Interviewer: The target is the toxin HigB-2 from Pirellulaceae: MDGDELLYFVYLDEFQDDWKSIYSDDSDELSLWALEMLIMSDPEGPPIVAGTGGLRKVRFAIAESDQGKSGGVRVCYAYFAEYHIILMMMAYPKNRKDNLSANDKAGIKKYLAITEKWLEQKSRRKPRG

The starting design is an antibody Fv: VH: QVQLQESGPGLVKPSETLSLTCAVSGYSISSFGDWGWIRQPPGKGLEWIGSIDVLGITYYNPSLKSRVTISVDTSKNQFSLKLSSVTAADTAVYYCAGMYLGLRGVFNWGQGTLVTVSS VL: QSVLTQPPSVSAAPGQKVTISCSGSSSFVGLRGVSWYQQLPGTAPKRLIYDSSKRASGIPDRFSGSKSGTSATLGITGLQTGDEADYYCGTSGRFNRWVFGGGTKLEIK

Computed backbone of the complex, before any changes:
């Protein structure tokens, strides 16, 4: 795999806050790196959550500082394959029930559609140096 | 070719806001890539200040986060830095930069501009 | 916290080889892809190596890079007096934060 196939991770403020709430020590950087490697290995592996227009959910085990915590963490992301972008949207511990409402899913769908249109518009404006 | 050029005052008084603009030519800042700022105090190493990504999300050095704002003006093909409440410790050469966070690093540097904080 | 450690200086004679190391302060921090920069006196830095081992455009093959574990290495062979400069490693940290090593002064004696 060459450098042109590498994915670019973008982190919403909500995801950053979520991750810091789950991890509060030095190993949070190691855990984030491990999560990124997991997603990069198969970004389309997790199925799209119905009604969201592109949200994917992956299960991630909490790394070394959490003493083998059972169930791990759920991470929600979107993958914009044409742009090689992974958008990290939220994370939460497995033991917290995740109940995305129809309104939540519709809002996510609008957000991802707008984001993709924004990316398409930006890519059309490449100057030559 | 892609060129980055810093502009702004070279002298700033303590407690005021340092304000710099980076003009980009030969490439649209609305395209792919991140745009950011790096500084170097005289005789010292490089310090990343922050960057703004393709989605408009900003990332800042935690040590500076409370004082830093990076923004983009796509109509002028420029991005900017504001650093509030400056002290003599903020005296440095300031570089604007094109970068590709992840594995590609900082692929393009401005020429650098010295900003001195002095009363 | 996530500090990249470089030796403060190295020296060698013209024609010789040097290596410059770059180590992360904790596992995996600083190893998502390491880049190397040359800063000649009075100038902006220039990228030499990216993605740990790929040479930037126009960089001669006597500059090389490698990564193993939490450590990366810049190699320079056939040293010339014009190689006297400061050398920095860089990599991304968490949340697209960027970090640089402290720099290594290369002296040609």
């Amino acid at each position: 795999m060459d450098g042109d196939e590498l994915l670019y991770f973008v982190y919403l403020d909500e995801f950053q806050d979520d991750w810091k709430s789950i991890y509060s020590d030095d190993s949070d950087e190691l855990s984030l790196w491990a999560l990124e490697m997991l997603i990069m290995s198969d970004p389309e592996g997790p199925p799209i959550v119905a009604g969201t227009g592109g949200l994917r959910k992956v299960r991630f085990a909490i790394a070394e500082s959490d003493q083998g915590k059972s169930g791990g963490v759920r991470v929600c992301y979107a993958y914009f394959a044409e742009y090689h972008i992974i958008l990290m949207m939220m994370a939460y511990p497995k033991n917290r029930k995740d109940n995305l409402s129809a309104n939540d899913k519709a809002g996510i769908k609008k957000y991802l559609a707008i984001t993709e249109k924004w990316l398409e518009q930006k890519s059309r404006r490449k100057p030559r140096g | 070719q892609v060129q980055l050029q810093e502009s702004g005052p070279g002298l700033v008084k303590p407690s005021e806001t340092l304000s710099l603009t980076c003009a980009v030519s030969g490439y649209s800042i609305s395209s792919f890539g991140d745009w950011g700022w790096i500084r170097q105090p005289p005789g010292k190493g490089l310090e990343w200040i922050g960057s703004i990504d393709v989605l408009g999300i900003t990332y800042y050095n935690p040590s500076l986060k409370s004082r830093v704002t990076i923004s983009v003006d796509t109509s002028k093909n420029q991005f900017s830095l504001k650093l509030s409440s400056v002290t003599a410790a903020d005296t440095a050469v300031y570089y604007c930069a094109g970068m590709y966070l992840g594995l590609r690093g900082v692929f393009n540097w401005g020429q650098g501009t010295l900003v001195t904080v002095s009363s | 916290q996530s500090v990249l450690t470089q030796p403060p200086s190295v020296s060698a004679a013209p024609g010789q080889k040097v290596t410059i190391s770059c180590s992360g302060s904790s596992s995996f921090v600083g190893l998502r892809g390491v880049s190397w920069y040359q800063q000649l006196p009075g100038t902006a830095p220039k990228r030499l190596i990216y993605d740990s081992s790929k040479r930037a455009s126009g960089i001669p093959d006597r500059f090389s890079g490698s990564k193993s574990g939490t450590s990366a290495t810049l190699g320079i062979t056939g040293l010339q007096t014009g190689d006297e400069a400061d050398y920095y490693c860089g990599t991304s940290g968490r949340f697209n934060r960027w970090v640089f090593g402290g720099g290594t002064k290369l002296e040609i004696k």

How does it sit?

Designer: Residues marked HC or LC are the antibody's, numbered sequentially along each chain; all others are the target's. The heavy chain covers the strand from Tyr8 to Tyr11 and the region from Thr115 to Pro127. The light chain meets the helices carrying Trp19 and Trp33. Every structure and binding effect here is computed, with no experimental test.

Interviewer: The first trial changes HC tyrosine 27 to tryptophan, serine 28 to glycine, tyrosine 59 to phenylalanine and leucine 103 to methionine. What happens?

Designer: The originals respectively touch Pro127, graze Arg125, hydrogen-bond to Tyr11's backbone and contact Leu6. Predicted binding is greatly reduced, and no reliable pose emerges. Losing the HC Tyr59 hydroxyl may contribute.

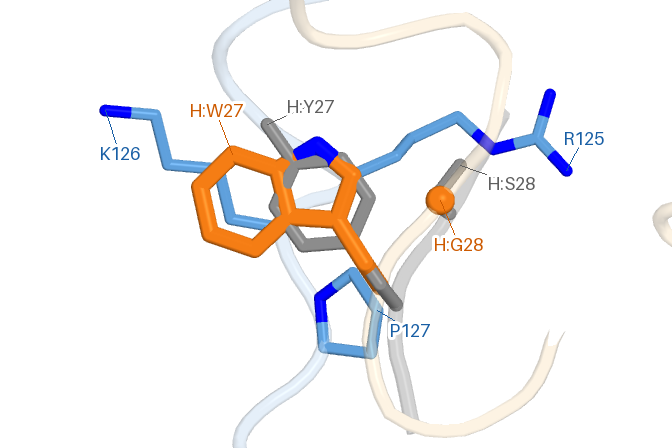
HC tyrosine 27 to tryptophan and serine 28 to glycine, overlaid on the earlier pose by Arg125 and Pro127, with old side chains gray, new orange and target blue. Here and below, any dashes link polar atoms that lie close in one sampled model; the description keeps to bonds found in a majority of the models.

Interviewer: What about HC serine 30 to threonine, with LC serine 27 to arginine and phenylalanine 95 to tryptophan?

Designer: The serines respectively brush Lys122 and Arg125 and contact Leu30, while LC Phe95 nestles among Tyr11, Phe15, Gln16, Trp19 and Leu32. Predicted affinity falls sharply, leaving the placement uncertain. Tryptophan might overfill that pocket.

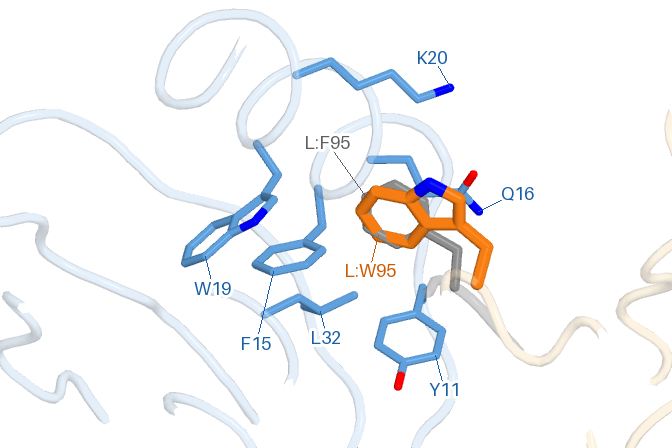
LC phenylalanine 95 to tryptophan, near Tyr11, Phe15 and Trp19.

Interviewer: And LC leucine 31 to tyrosine?

Designer: The leucine only skims Trp33. The modelled interaction gets much stronger, making this the current lead. Tyrosine packs against both Leu30 and Trp33, its broad ring probably covering that hydrophobic surface better. LC Arg94 also switches its salt bridge from Asp28 to Asp26.

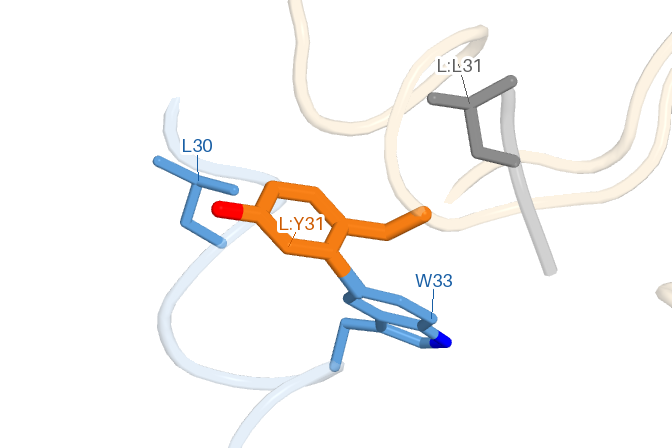
LC leucine 31 to tyrosine, beside Leu30 and Trp33.

Interviewer: How about HC serine 30 to glycine and tyrosine 59 to tryptophan, plus LC arginine 94 to glutamine?

Designer: The serine grazes Lys122, the tyrosine holds Tyr11, and the arginine pairs with Asp26. The variant is predicted to bind far more weakly, with no dependable pose. Removing a positive charge beside an acidic loop is one possible cause.

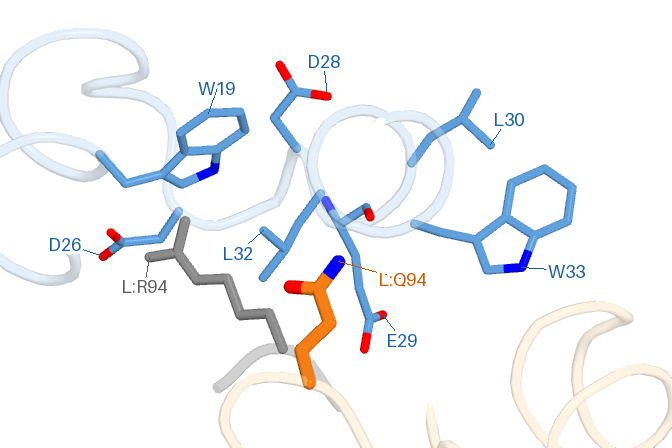
LC arginine 94 to glutamine, near Asp26, Asp28 and Glu29.

Interviewer: Suppose we change LC phenylalanine 28 to asparagine, phenylalanine 95 to tryptophan and asparagine 96 to tryptophan?

Designer: The first rests on Glu29, the second fills the Trp19 pocket, and the third hydrogen-bonds to Phe9's backbone. Predicted binding drops steeply, and the complex is unresolved. Adjacent tryptophans may crowd the site.

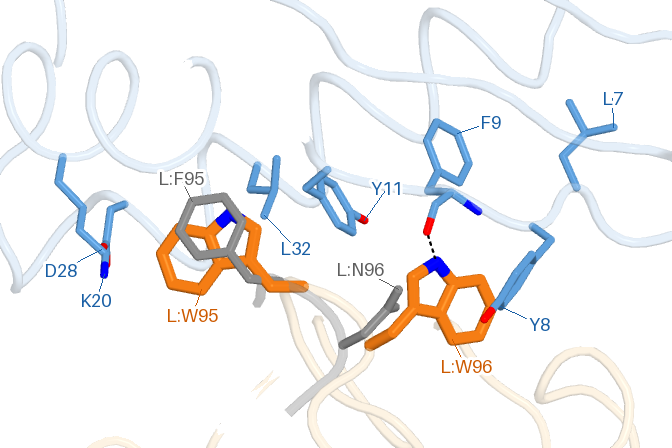
LC phenylalanine 95 and asparagine 96 to tryptophan, near Phe9 and Tyr11.

Interviewer: What does LC arginine 32 to leucine do?

Designer: The arginine lies against Trp33 and forms a salt bridge with Glu36. This substitution alone is predicted to diminish binding greatly. No trustworthy pose remains, but leucine cannot pair with glutamate, so the charge likely matters.

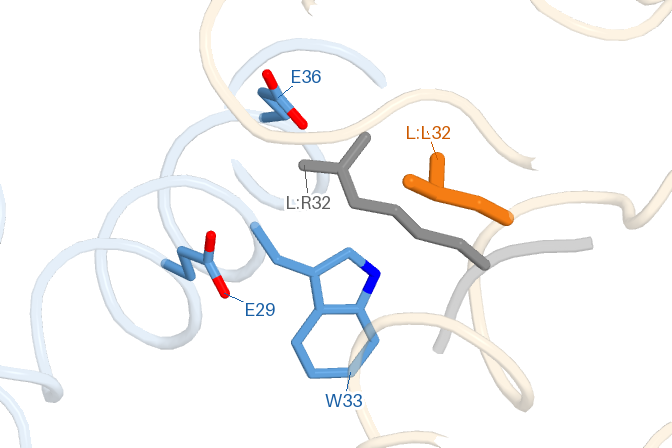
LC arginine 32 to leucine, by Trp33 and Glu36.

Interviewer: Take HC serine 28 to leucine, serine 30 to threonine and tyrosine 59 to histidine, with LC arginine 32 to proline. What follows?

Designer: The serines contribute little contact; the tyrosine holds Tyr11, and the arginine Glu36. Predicted affinity falls. In a shifted pose, leucine packs along Arg125 to Pro127 and threonine against Lys122, but histidine hardly reaches Tyr11 and proline makes no lasting contact. HC Arg104 picks up Glu36, perhaps softening the loss.

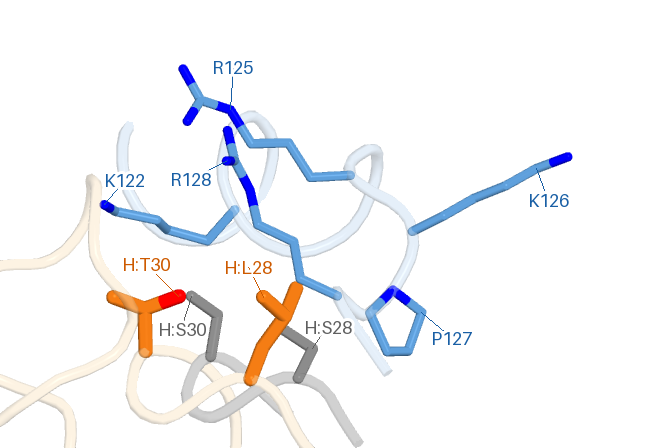
HC serine 28 to leucine and serine 30 to threonine, near Lys122, Arg125 and Pro127.

Interviewer: And HC serine 30 to proline and arginine 104 to tyrosine, with LC phenylalanine 95 to aspartate?

Designer: They start out grazing Lys122, touching Gly3 and occupying the Trp19 pocket, respectively. The modelled interaction gets much weaker, without a settled pose. Burying aspartate among aromatic rings is probably costly, though the trial doesn't isolate it.

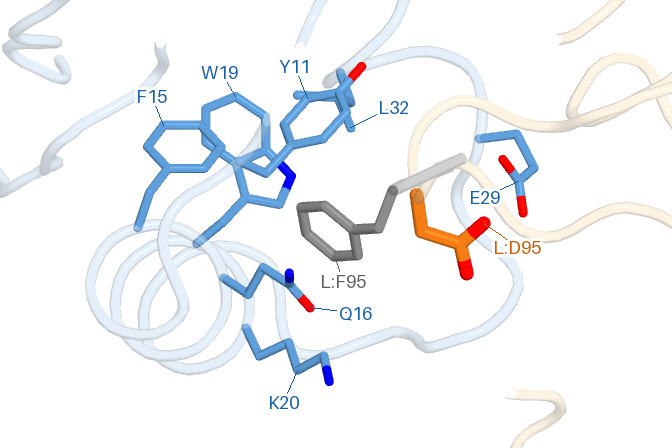
LC phenylalanine 95 to aspartate, overlaid on the earlier pose near Phe15 and Trp19.

Interviewer: What about LC glycine 93 to glutamate?

Designer: The glycine just brushes Glu29. Predicted binding is sharply reduced. The new carboxylate sits close to Glu29, suggesting repulsion, and LC Arg94 abandons Asp26 for Asp28.

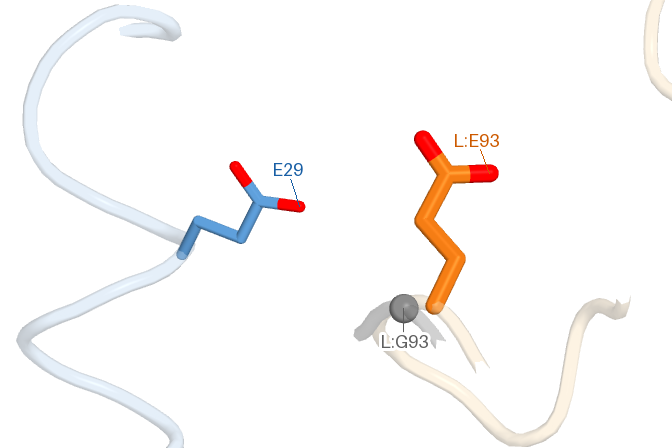
LC glycine 93 to glutamate, beside Glu29.

Interviewer: How do HC serine 31 to threonine, phenylalanine 32 to leucine, isoleucine 57 to valine and arginine 104 to tyrosine fare?

Designer: The serine has no stable contact; the others touch Tyr83, Tyr11 and Leu12, and Gly3, respectively. Together they are predicted to boost binding, and this becomes the current lead. The pose shifts: threonine hydrogen-bonds to Arg125's backbone, leucine skims Leu119, valine meets Val10, and tyrosine packs on Leu6 and Tyr8 while bonding to Leu7's backbone. The added backbone bonds may help, but the credit is shared.

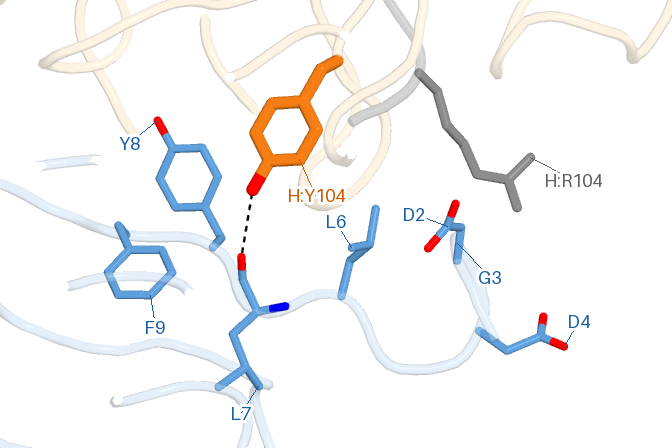
HC arginine 104 to tyrosine, near Leu6, Leu7 and Tyr8.

Interviewer: And HC leucine 101 to isoleucine?

Designer: The leucine sits against Tyr8 and Ile85. Predicted binding is essentially unchanged, so the current lead stays. Isoleucine keeps both contacts, as suits a similarly sized hydrophobic group.

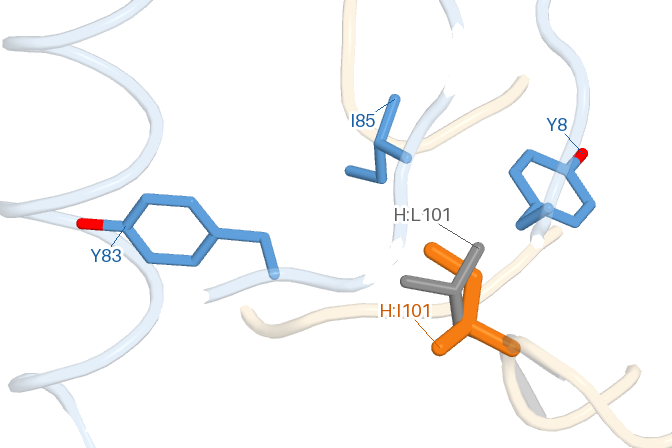
HC leucine 101 to isoleucine, by Tyr8 and Ile85.

Interviewer: What happens with HC valine 54 to proline?

Designer: The valine leans on Lys122. Predicted affinity falls a long way. Proline meets Tyr8 instead, the pose moves, and HC Tyr104 loses Leu7 and Tyr8. The rigid ring may distort the loop.

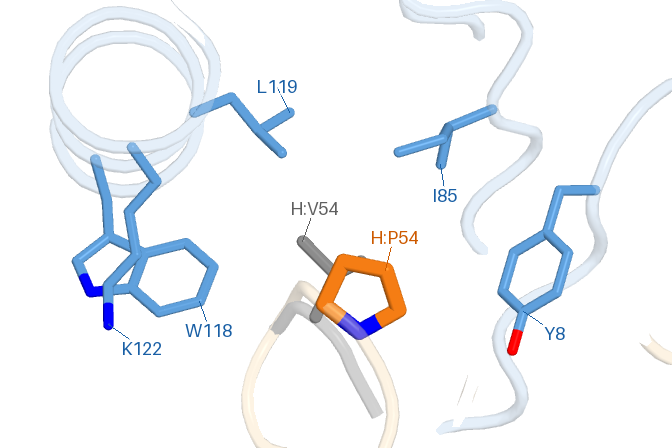
HC valine 54 to proline, near Tyr8 and Lys122.

Interviewer: What if HC valine 54 to proline comes with HC threonine 31 to serine and LC arginine 94 to serine?

Designer: The valine touches Lys122, the threonine bonds to Arg125, and the arginine now pairs with Asp28 and Glu29. Again the design is predicted to bind much more weakly. Proline moves to Tyr8, and the serines keep neither the bond nor the salt bridges. Proline alone could account for the drop.

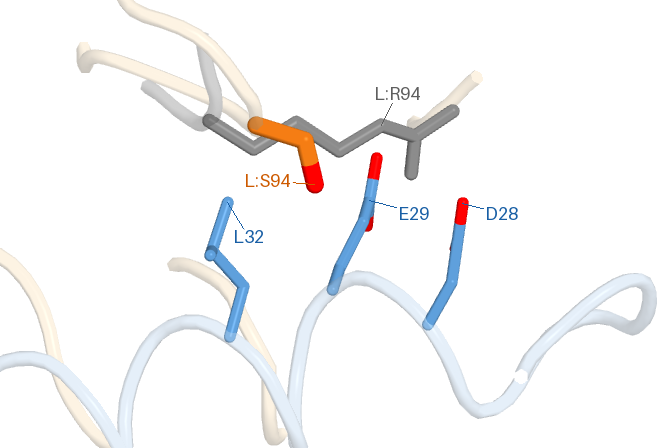
LC arginine 94 to serine, near Asp28 and Glu29.

Interviewer: And HC serine 30 to tryptophan?

Designer: The serine hydrogen-bonds with Lys122 and Arg125. Predicted affinity holds about level, and the substitution isn't kept. Tryptophan packs on Trp118 and Lys122, apparently offsetting the lost bonds.

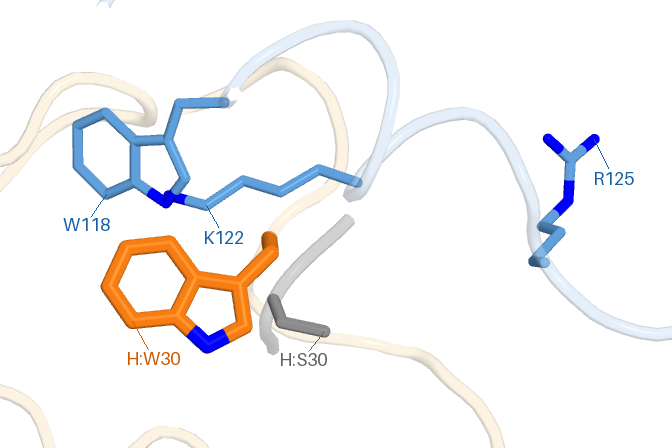
HC serine 30 to tryptophan, by Trp118, Lys122 and Arg125.

Interviewer: How about HC tyrosine 27 to histidine and valine 57 to leucine, with LC arginine 32 to glutamate and arginine 94 to serine?

Designer: The HC pair contact Pro127 and Val10, while the arginines pair with Glu36, Asp28 and Glu29. The modelled interaction gets far weaker, and no convincing pose forms. Removing positive charges and adding a negative one probably suits this acidic face poorly.

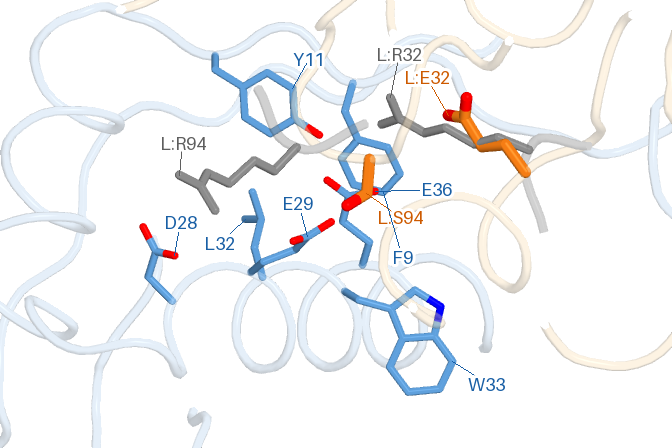
LC arginine 94 to serine and arginine 32 to glutamate, overlaid on the earlier pose near Asp28, Glu29 and Glu36.

Interviewer: What about HC glycine 33 to aspartate, leucine 101 to isoleucine and glycine 102 to arginine?

Designer: The first glycine has no firm contact, the leucine touches Tyr8 and Ile85, and the second glycine grazes Leu6 and Tyr8. Predicted binding is improved, so this becomes the current lead. As the pose shifts, aspartate pairs with Arg128 and arginine with Glu36, while isoleucine disengages and HC Tyr104 leaves the strand. The salt bridges are the likely gain, though neither is tested alone.

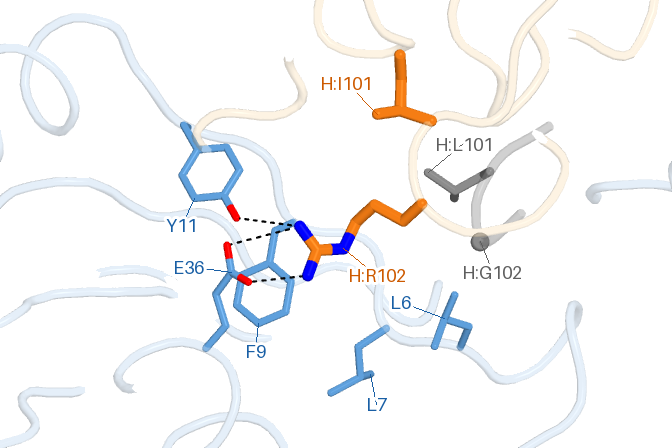
HC glycine 102 to arginine and leucine 101 to isoleucine, near Leu6 and Glu36, with the old binder overlaid on the new pose.

Interviewer: Which design is best overall?

Designer: That one, predicted to bind far more tightly than the start: VH: QVQLQESGPGLVKPSETLSLTCAVSGYSISTLDDWGWIRQPPGKGLEWIGSIDVLGVTYYNPSLKSRVTISVDTSKNQFSLKLSSVTAADTAVYYCAGMYIRLYGVFNWGQGTLVTVSS VL: QSVLTQPPSVSAAPGQKVTISCSGSSSFVGYRGVSWYQQLPGTAPKRLIYDSSKRASGIPDRFSGSKSGTSATLGITGLQTGDEADYYCGTSGRFNRWVFGGGTKLEIK

It carries LC Tyr31 and HC Thr31, Leu32, Asp33, Val57, Ile101, Arg102 and Tyr104.

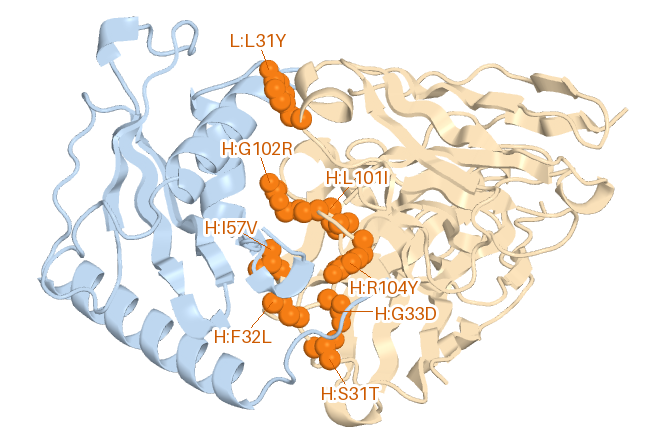
The final complex, with target pale blue, binder pale orange and changed side chains as orange spheres.

Interviewer: What does this target want from a binder?

Designer: The predictions favor aromatic rings at LC Tyr31, against Leu30 and Trp33, and LC Phe95, in the Trp19 pocket. HC Leu55 supplies hydrophobic packing on Val10, Thr115 and Leu119, while HC Tyr59 and LC Asn96 hydrogen-bond to the strand's backbone.

They also favor complementary charges: LC Arg94 by the acidic loop, HC Asp33 by Arg128, and an arginine at Glu36, first LC Arg32 and finally HC Arg102. They disfavor negative charge near Glu29, leucine replacing LC Arg32, and proline at HC 54. Replacing HC Tyr59 or LC Phe95 also looks risky, although that evidence comes only from combined substitutions.